Fitting a minibinder to a bacterial DDE domain

A tyrosine sits on one of the target's helices, offering a broad aromatic face amid hydrophobic side chains and a rim of charges. The target is a bacterial DDE domain-containing protein, and the site extends from these helices onto neighboring strands.

Target sequence: MNHFKGKQFQQDVIIVAVGYYLRYNLSYREVQELLYDRGINVSHTTIYRWVQEYGKLLYQIWKKKNKKSFYSWKMDETYIKIKGKWHYLYRAIDADGLTLDIWLRKKTGHTSSLCFS

The starting 75-residue minibinder: PSRLERLLFTLYIELARAKSEEEAQEILKELIKLVAEEDDEEKIEETISFGIFIIDIVTGGPFDIKNLEIDIDAQ

Computed backbone of the complex, before any changes:
């Protein structure tokens, strides 16, 4: 349960902004531009503070994701149809419920067997 | 950032605000549709990966990906 959700629309923004910063290696200025496009006018100092406050949490999740030698993994699979082609979406999930890895694999037989409709 | 990166950022914000797994699945589907127009399977995989990363952080638990069975018309 997220006790912060009812008063924390800005926290939702913070999680995505910090995650985008860490995952896509953006500058604070680039993150500021993304937020400005959504009508959110914050200083780069504010974004720096968000990274300092929330970056540790996200880093701990990332660090836990790399500690997989001691946990059993579960493999989830589903399928999606993208541009007329079926793909399998696989997800490795650790014992704590964190997603370790995701990959997309095309279903075999992409030629004439895909063109029956 | 590119126009695609800006649009994706907007949808990731909405994904973080999702109040149910059903809403999260619909937004993730929109993310996939957007990147599928680029015809880049690597971007599709990256988009799903980051989307689920966001959901896991916000909910603190595993997102039930079996409800992501969708027929995405990404043409």
């Amino acid at each position: 349960m997220n006790h912060f959700k009812g008063k924390q629309f800005q926290q939702d923004v913070i999680i995505v902004a910090v995650g985008y910063y860490l995952r896509y290696n953006l500058s604070y200025r680039e993150v500021q531009e993304l937020l400005y496009d959504r009508g959110i006018n914050v200083s780069h100092t504010t974004i720096y503070r968000w990274v300092q406050e929330y970056g540790k949490l996200l880093y701990q999740i990332w660090k836990k994701k790399n500690k997989k030698s001691f946990y059993s993994w579960k493999m989830d699979e589903t399928y999606i149809k993208i541009k007329g082609k079926w793909h399998y979406l696989y997800r490795a999930i650790d014992a704590d419920g964190l997603t370790l890895d995701i990959w997309l694999r095309k279903k075999t037989g992409h030629t004439s067997s895909l063109c029956f409709s | 950032p590119s126009r695609l990166e800006r649009l994706l950022f907007t949808l990731y914000i909405e994904l973080a605000r999702a109040k149910s797994e059903e809403e999260a699945q619909e937004i993730l589907k929109e993310l996939i549709k957007l990147v599928a127009e680029e015809d880049d399977e690597e971007k599709i995989e990256e988009t799903i990966s980051f989307g689920i990363f966001i959901i896991d952080i916000v909910t603190g638990g595993p997102f039930d990906i079996k409800n992501l069975e969708i027929d995405i018309d990404a043409q």

All structures here are computed, as is every verdict on whether a swap helps, hurts or leaves binding alone; nothing was measured. Swaps are always in the binder, and each variant is made from the best design so far, called the template.

1. Ile13→Val with Ala18→Asp ranks lower than the starting design. In the binder's first helix, Ile13 rests against target Val16 and Arg38, while loop residue Ala18 has no lasting contact. The variant cannot be placed reliably. Valine's shorter reach may loosen the packing, though the added charge could also matter.

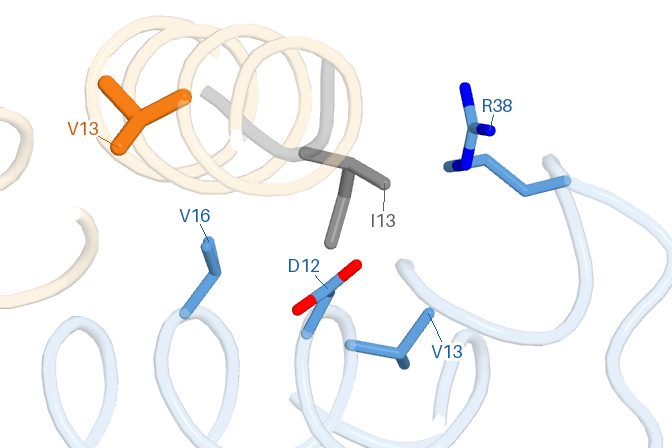
Ile13→Val overlaid on the template's pose near target Val16 and Arg38, with the old side chain gray, the new one orange and target residues blue. The close-ups each come from a single predicted structure, whose polar contacts are dashed; some don't hold up in repeat predictions, and the text doesn't count them.

2. Ala18→Ser, Lys19→Glu, Asp64→Phe and Leu68→Phe leave the ranking about level, so the template stays. The first three loop positions have no stable hold on the target before or after. Phe68 meets target Thr78, where leucine only grazed Tyr79 and Ile80, for no evident benefit.

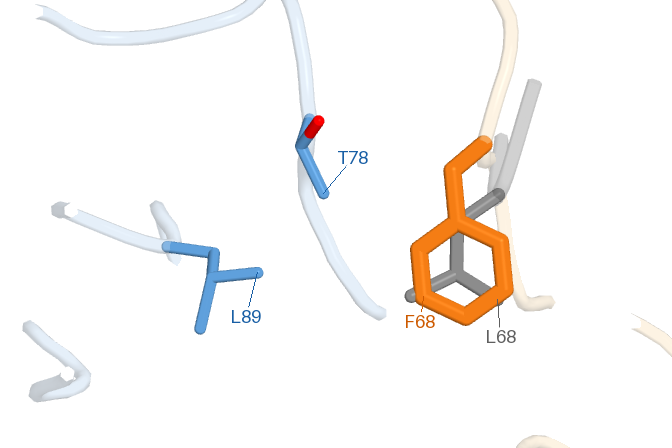
Leu68→Phe beside target Thr78 and Leu89.

3. Leu8→Ile, Glu14→Arg, Ile57→Glu and Gln75→Trp are predicted to weaken binding, and no dependable pose emerges. Positions 8 and 75 only brushed the target, making the other two likelier causes. Arg14 puts a positive charge where glutamate paired with target Arg38, and Glu57 puts an acid where isoleucine lay against the target's nonpolar Ile15 and Ile61.

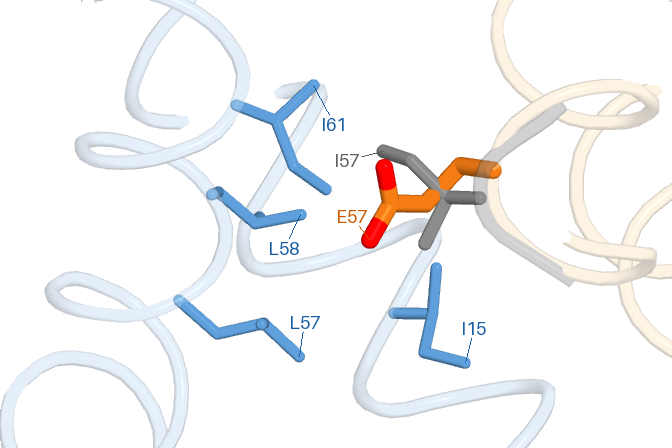
Ile57→Glu overlaid on the template's pose near target Ile15, Leu58 and Ile61.

4. Phe9→Ile plus Asp71→Tyr ranks worse. The binder's Phe9 nestles among target Val16, Ala17, Tyr20, Leu34, Leu35 and Arg38, whereas Asp71 has no regular partner. The variant's placement is uncertain, but a smaller, branched side chain plausibly cannot fill the space the ring occupied.

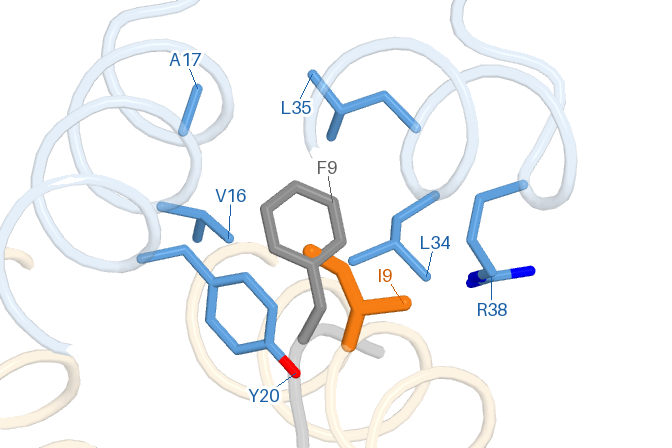
Phe9→Ile among target Val16, Tyr20, Leu34 and Leu35.

5. With Phe9→Glu and Ala36→Ser, the design is less likely to bind, by the model, and finds no convincing pose. Ala36, in the second helix, only skimmed target Ile82 and Lys83. Suspicion falls on glutamate, since burying a charge in a largely hydrophobic pocket is costly.

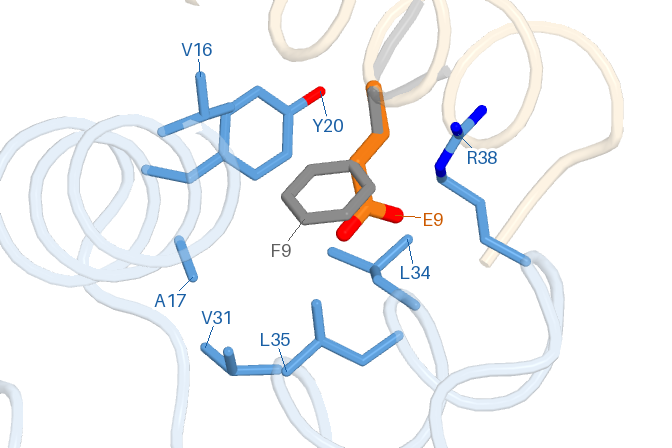
Phe9→Glu overlaid on the template's pose near target Val16, Tyr20, Leu34 and Leu35.

6. Phe9→Glu, now with Ser49→Ala, ranks lower and again lacks a trustworthy pose. Alanine cannot make the third-helix serine's hydrogen bond to target Arg23. Still, three losses with different companion swaps point toward the aromatic ring at binder position 9.

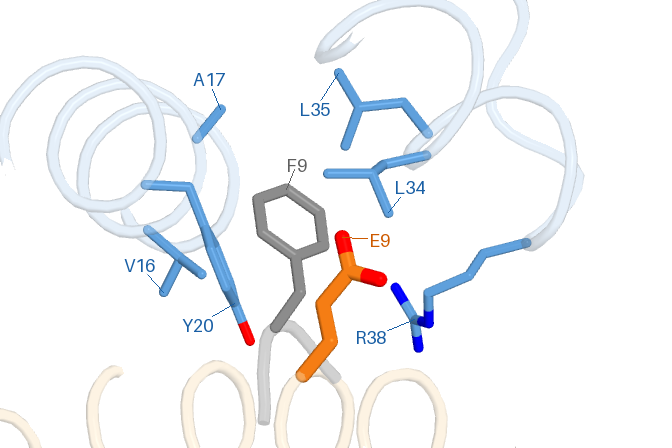
Phe9→Glu with target Ala17, Tyr20, Leu35 and Arg38.

7. Arg6→Tyr, Asp64→Gly, Glu69→Gly and Asp71→Asn give what is expected to be a weaker binder, with no clear placement. Only Arg6 had firm contacts, bridging to target Glu33 and Asp37 and leaning on Leu34. Tyrosine forfeits those salt bridges, and the two glycines may also make the binder's tail floppier.

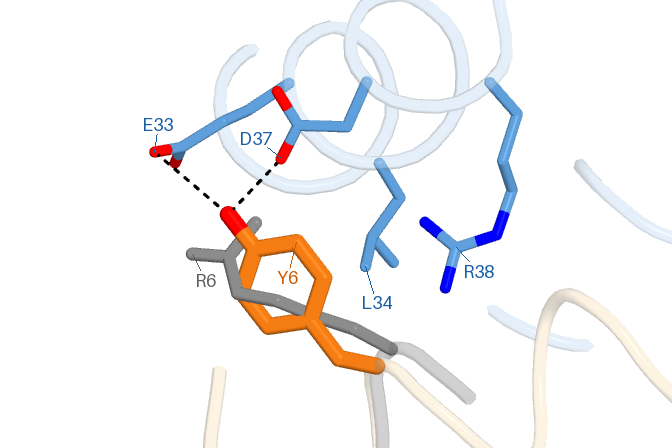
Arg6→Tyr near target Glu33, Leu34 and Asp37.

8. Glu41→Leu with Asp56→Glu ranks far higher and becomes the template. Both lie in the third helix. Position 41 trades a hydrogen bond to target His87 and contact with Lys106 for hydrophobic packing on Leu104. Glu56 keeps aspartate's hydrogen bonds to target Thr99 and, being one carbon longer, also packs against Leu98 and forms a salt bridge with Lys65. Either swap could account for the gain.

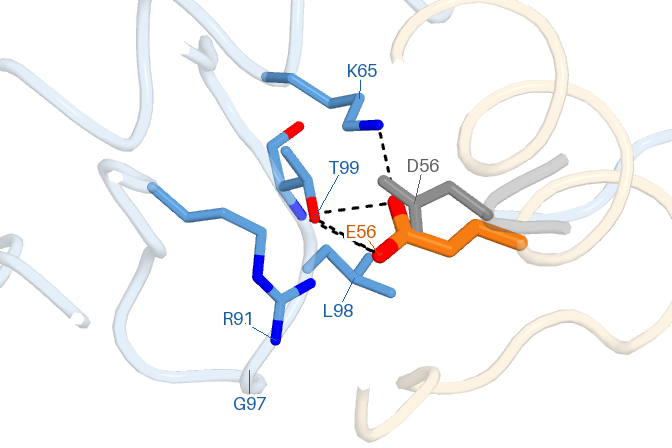
Asp56→Glu with target Lys65, Leu98 and Thr99.

9. The model ranks Arg6→Asn with Phe50→Asn worse. Asn6 touches target Asp37 but loses both salt bridges. In the third helix, Phe50 covered target Gly19, Tyr20 and Arg23; asparagine instead hydrogen-bonds to Arg23 and Tyr24. The new bonds apparently do not repay the lost packing and charge pairing.

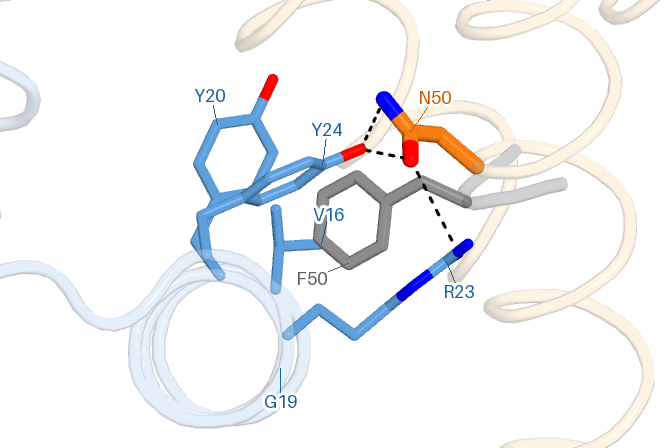
Phe50→Asn near target Gly19, Tyr20, Arg23 and Tyr24.

10. Glu14→Asp, Glu45→Arg, Asn67→Gly and Leu68→Lys are predicted to strengthen binding, and all are carried forward. Asp14 forms a salt bridge with target Arg38, which Glu14 no longer held in the template. Arg45 still lies on target Ile102 and Leu104 but gives up Trp103 and a salt bridge to Arg105. In the tail, previously almost detached at these positions, Gly67 and Lys68 pair backbone to backbone with target Glu77 and Tyr79. That docking along a strand may contribute, though no swap is tested alone.

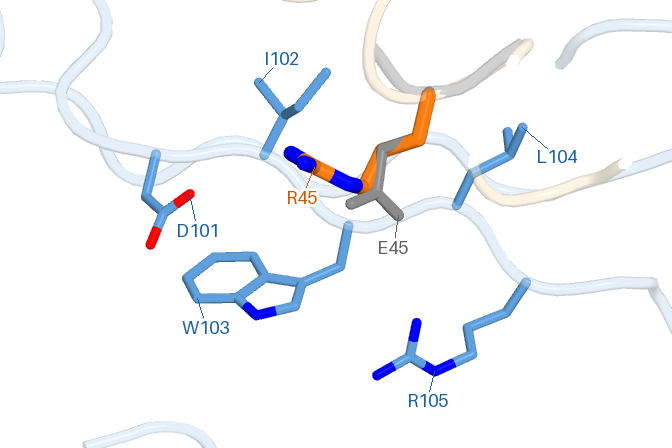
Glu45→Arg beside target Ile102, Trp103, Leu104 and Arg105.

11. Arg6→His and Val58→Leu make little difference to the ranking and are not kept. Histidine loses the salt bridges but stays against target Glu33 and Leu34 and hydrogen-bonds to Asp37, so arginine seems replaceable. Leu58, in the third helix, exchanges packing on target Ile15 and a backbone hydrogen bond to Gln11 for packing on Gln11 and Asp12.

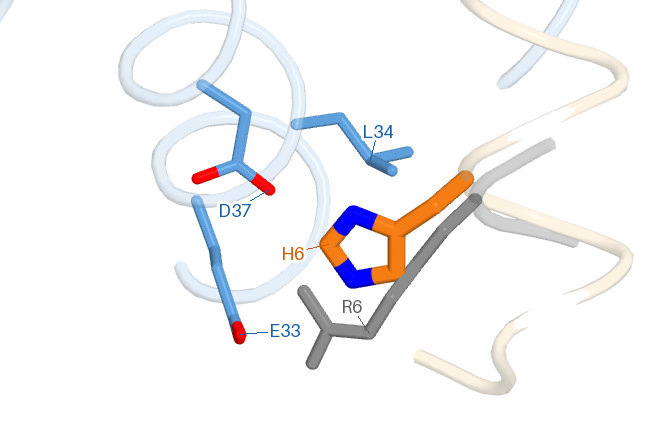
Arg6→His with target Glu33, Leu34 and Asp37.

12. Thr10→Pro with Arg17→Gln ranks better and takes over as the template. In the first helix, proline only grazes target Arg38, which threonine packed against. Gln17 gives up a salt bridge with target Asp12 and settles on the target's own Phe9. It also removes a positive charge near target Arg38. Relief of that repulsion is a plausible explanation, but proline's share is unknown.

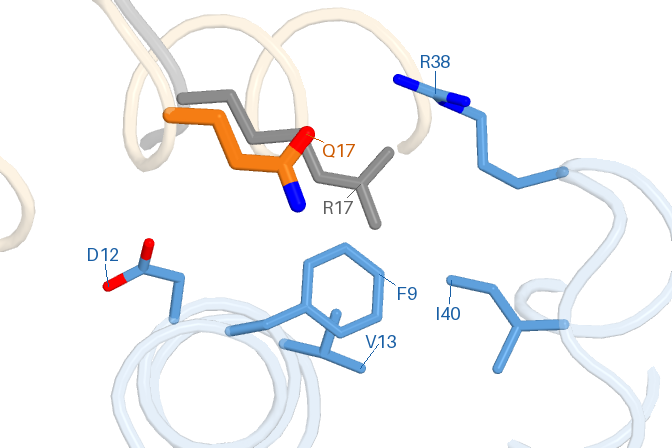
Arg17→Gln near target Phe9, Asp12 and Arg38.

13. Phe50→Tyr and Ile72→Phe produce a design that ranks lower. Tyr50 still touches target Gly19 and Arg23, but trades packing on Tyr20 for a hydrogen bond to its backbone. In the tail, Phe72 keeps the backbone bond to target Lys81 yet packs only on Ile80, losing Lys81 and Ile82. Both larger side chains seem to fit less snugly.

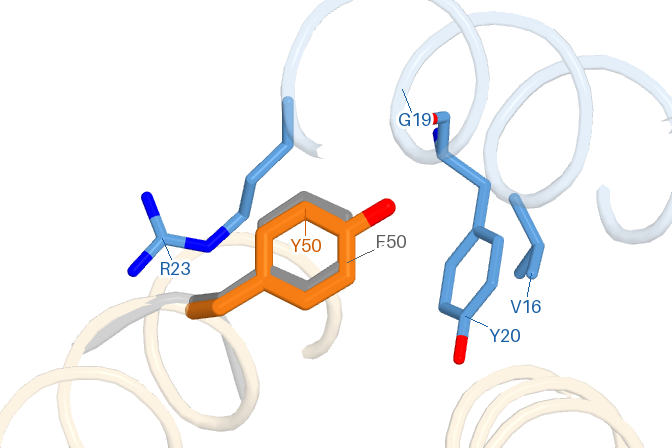
Phe50→Tyr with target Gly19, Tyr20 and Arg23.

14. Glu5→Leu plus Ile65→Leu leaves predicted binding essentially unchanged, and the template stands. In the first helix, Leu5 reproduces glutamate's packing on target Tyr20 and Tyr24 and its backbone hydrogen bond, suggesting that the charge is dispensable. Loop residue Leu65 stays on target Arg91 and adds contact with Thr78, without a clear payoff.

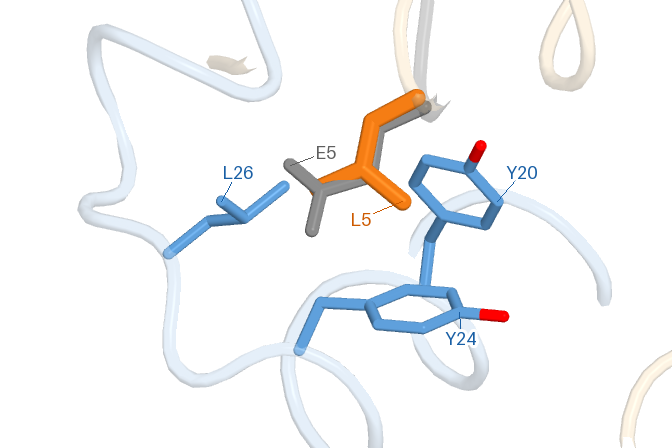
Glu5→Leu beside target Tyr20 and Tyr24.

15. Leu8→Thr, Ala16→Gly, Glu56→Pro and Ile65→Val rank far worse, with no credible pose. Positions 8 and 16 made only glancing contact, and Ile65 lay on target Arg91. Proline removes Glu56's side-chain hydrogen bonding to target Thr99 and may distort the third helix, while glycine may loosen the first. The blame cannot be divided.

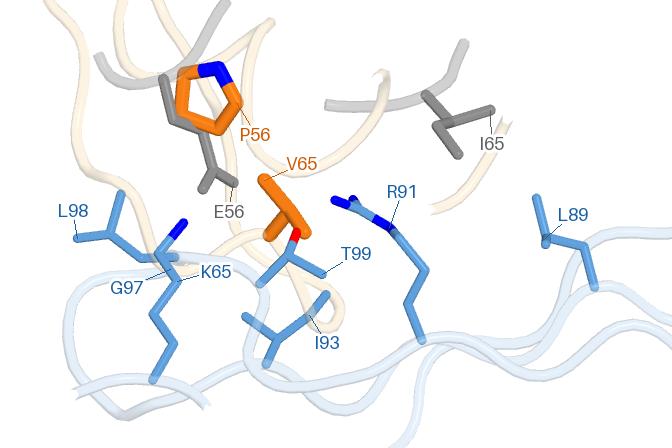
Glu56→Pro and Ile65→Val overlaid on the template's pose near target Arg91, Leu98 and Thr99.

16. Ile65→Leu with Ile72→Val ranks about the same and is set aside. Leu65 again adds target Thr78. Val72 loses target Ile80 but keeps Lys81, Ile82 and the backbone bond, while binder Ile32 picks up Ile80. A smaller branched side chain appears adequate here.

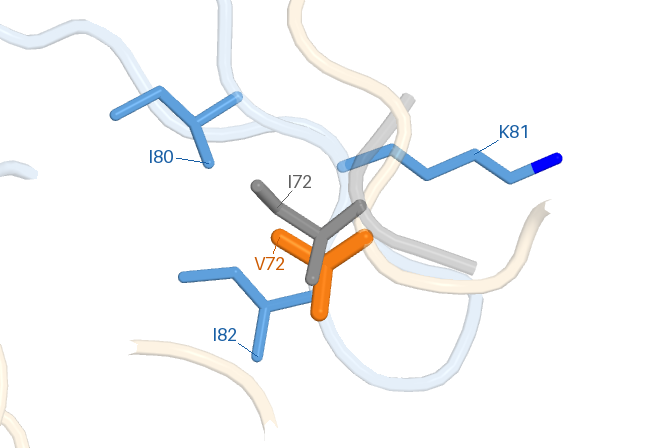
Ile72→Val along target Ile80, Lys81 and Ile82.

17. Ala16→Leu with Ile44→Trp is expected to be a much weaker binder. Leu16 presses on target Asp12, Ile15 and Val16, where alanine scarcely reached. In the third helix, Trp44 adds target His87 to Ile82 and Leu104. Elsewhere, binder Glu46 loses its salt bridge to target Arg23, and Arg45 leaves Leu104. The extra bulk may disturb the fit, but the contacts alone do not explain so large a drop.

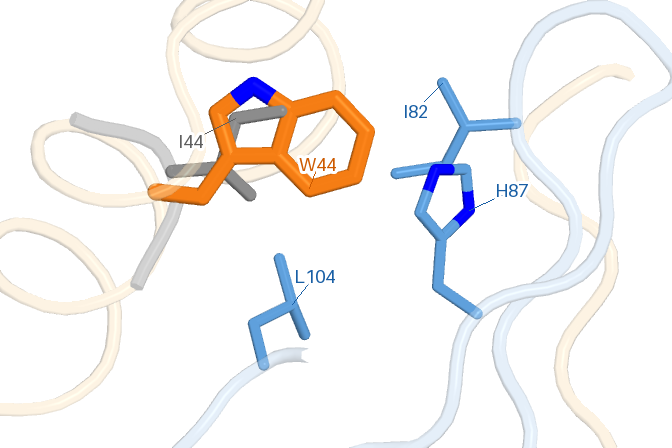
Ile44→Trp among target Ile82, His87 and Leu104.

The best design overall is variant 12, which ranks far above the start and has a confidently predicted interface. It carries Thr10→Pro, Glu14→Asp, Arg17→Gln, Glu41→Leu, Glu45→Arg, Asp56→Glu, Asn67→Gly and Leu68→Lys.

Final sequence: PSRLERLLFPLYIDLAQAKSEEEAQEILKELIKLVAEEDDLEKIRETISFGIFIIEIVTGGPFDIKGKEIDIDAQ

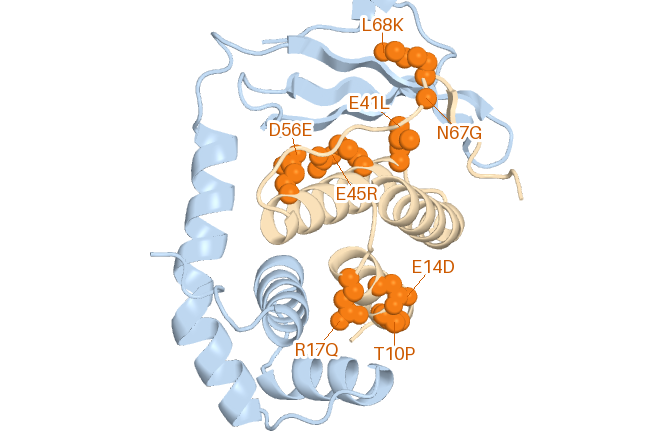
The final complex, with the target pale blue, the binder pale orange and side chains that differ from the start as orange spheres.

The predictions favor a hydrophobic center, although every lesson comes from swaps made in groups. Binder positions 9 and 50 appear to want phenylalanine, both touching target Tyr20. Isoleucine suits positions 13 and 57, against target Val16 and Ile15 respectively, and Leu41 and Ile44 cover target Leu104.

Around the rim, the model favors arginine or histidine at binder position 6 for target Glu33 and Asp37, aspartate at 14 and neutral glutamine at 17 near target Arg38, and glutamate at 56 for target Thr99. The binder's tail does well with its backbone paired to target Tyr79 and Lys81, and with isoleucine or valine at 72.

The predictions argue against charge in the hydrophobic patches, positive side chains beside target Arg38, polar replacements for the two phenylalanines, proline at binder position 56, and added bulk at 16 and 44 together.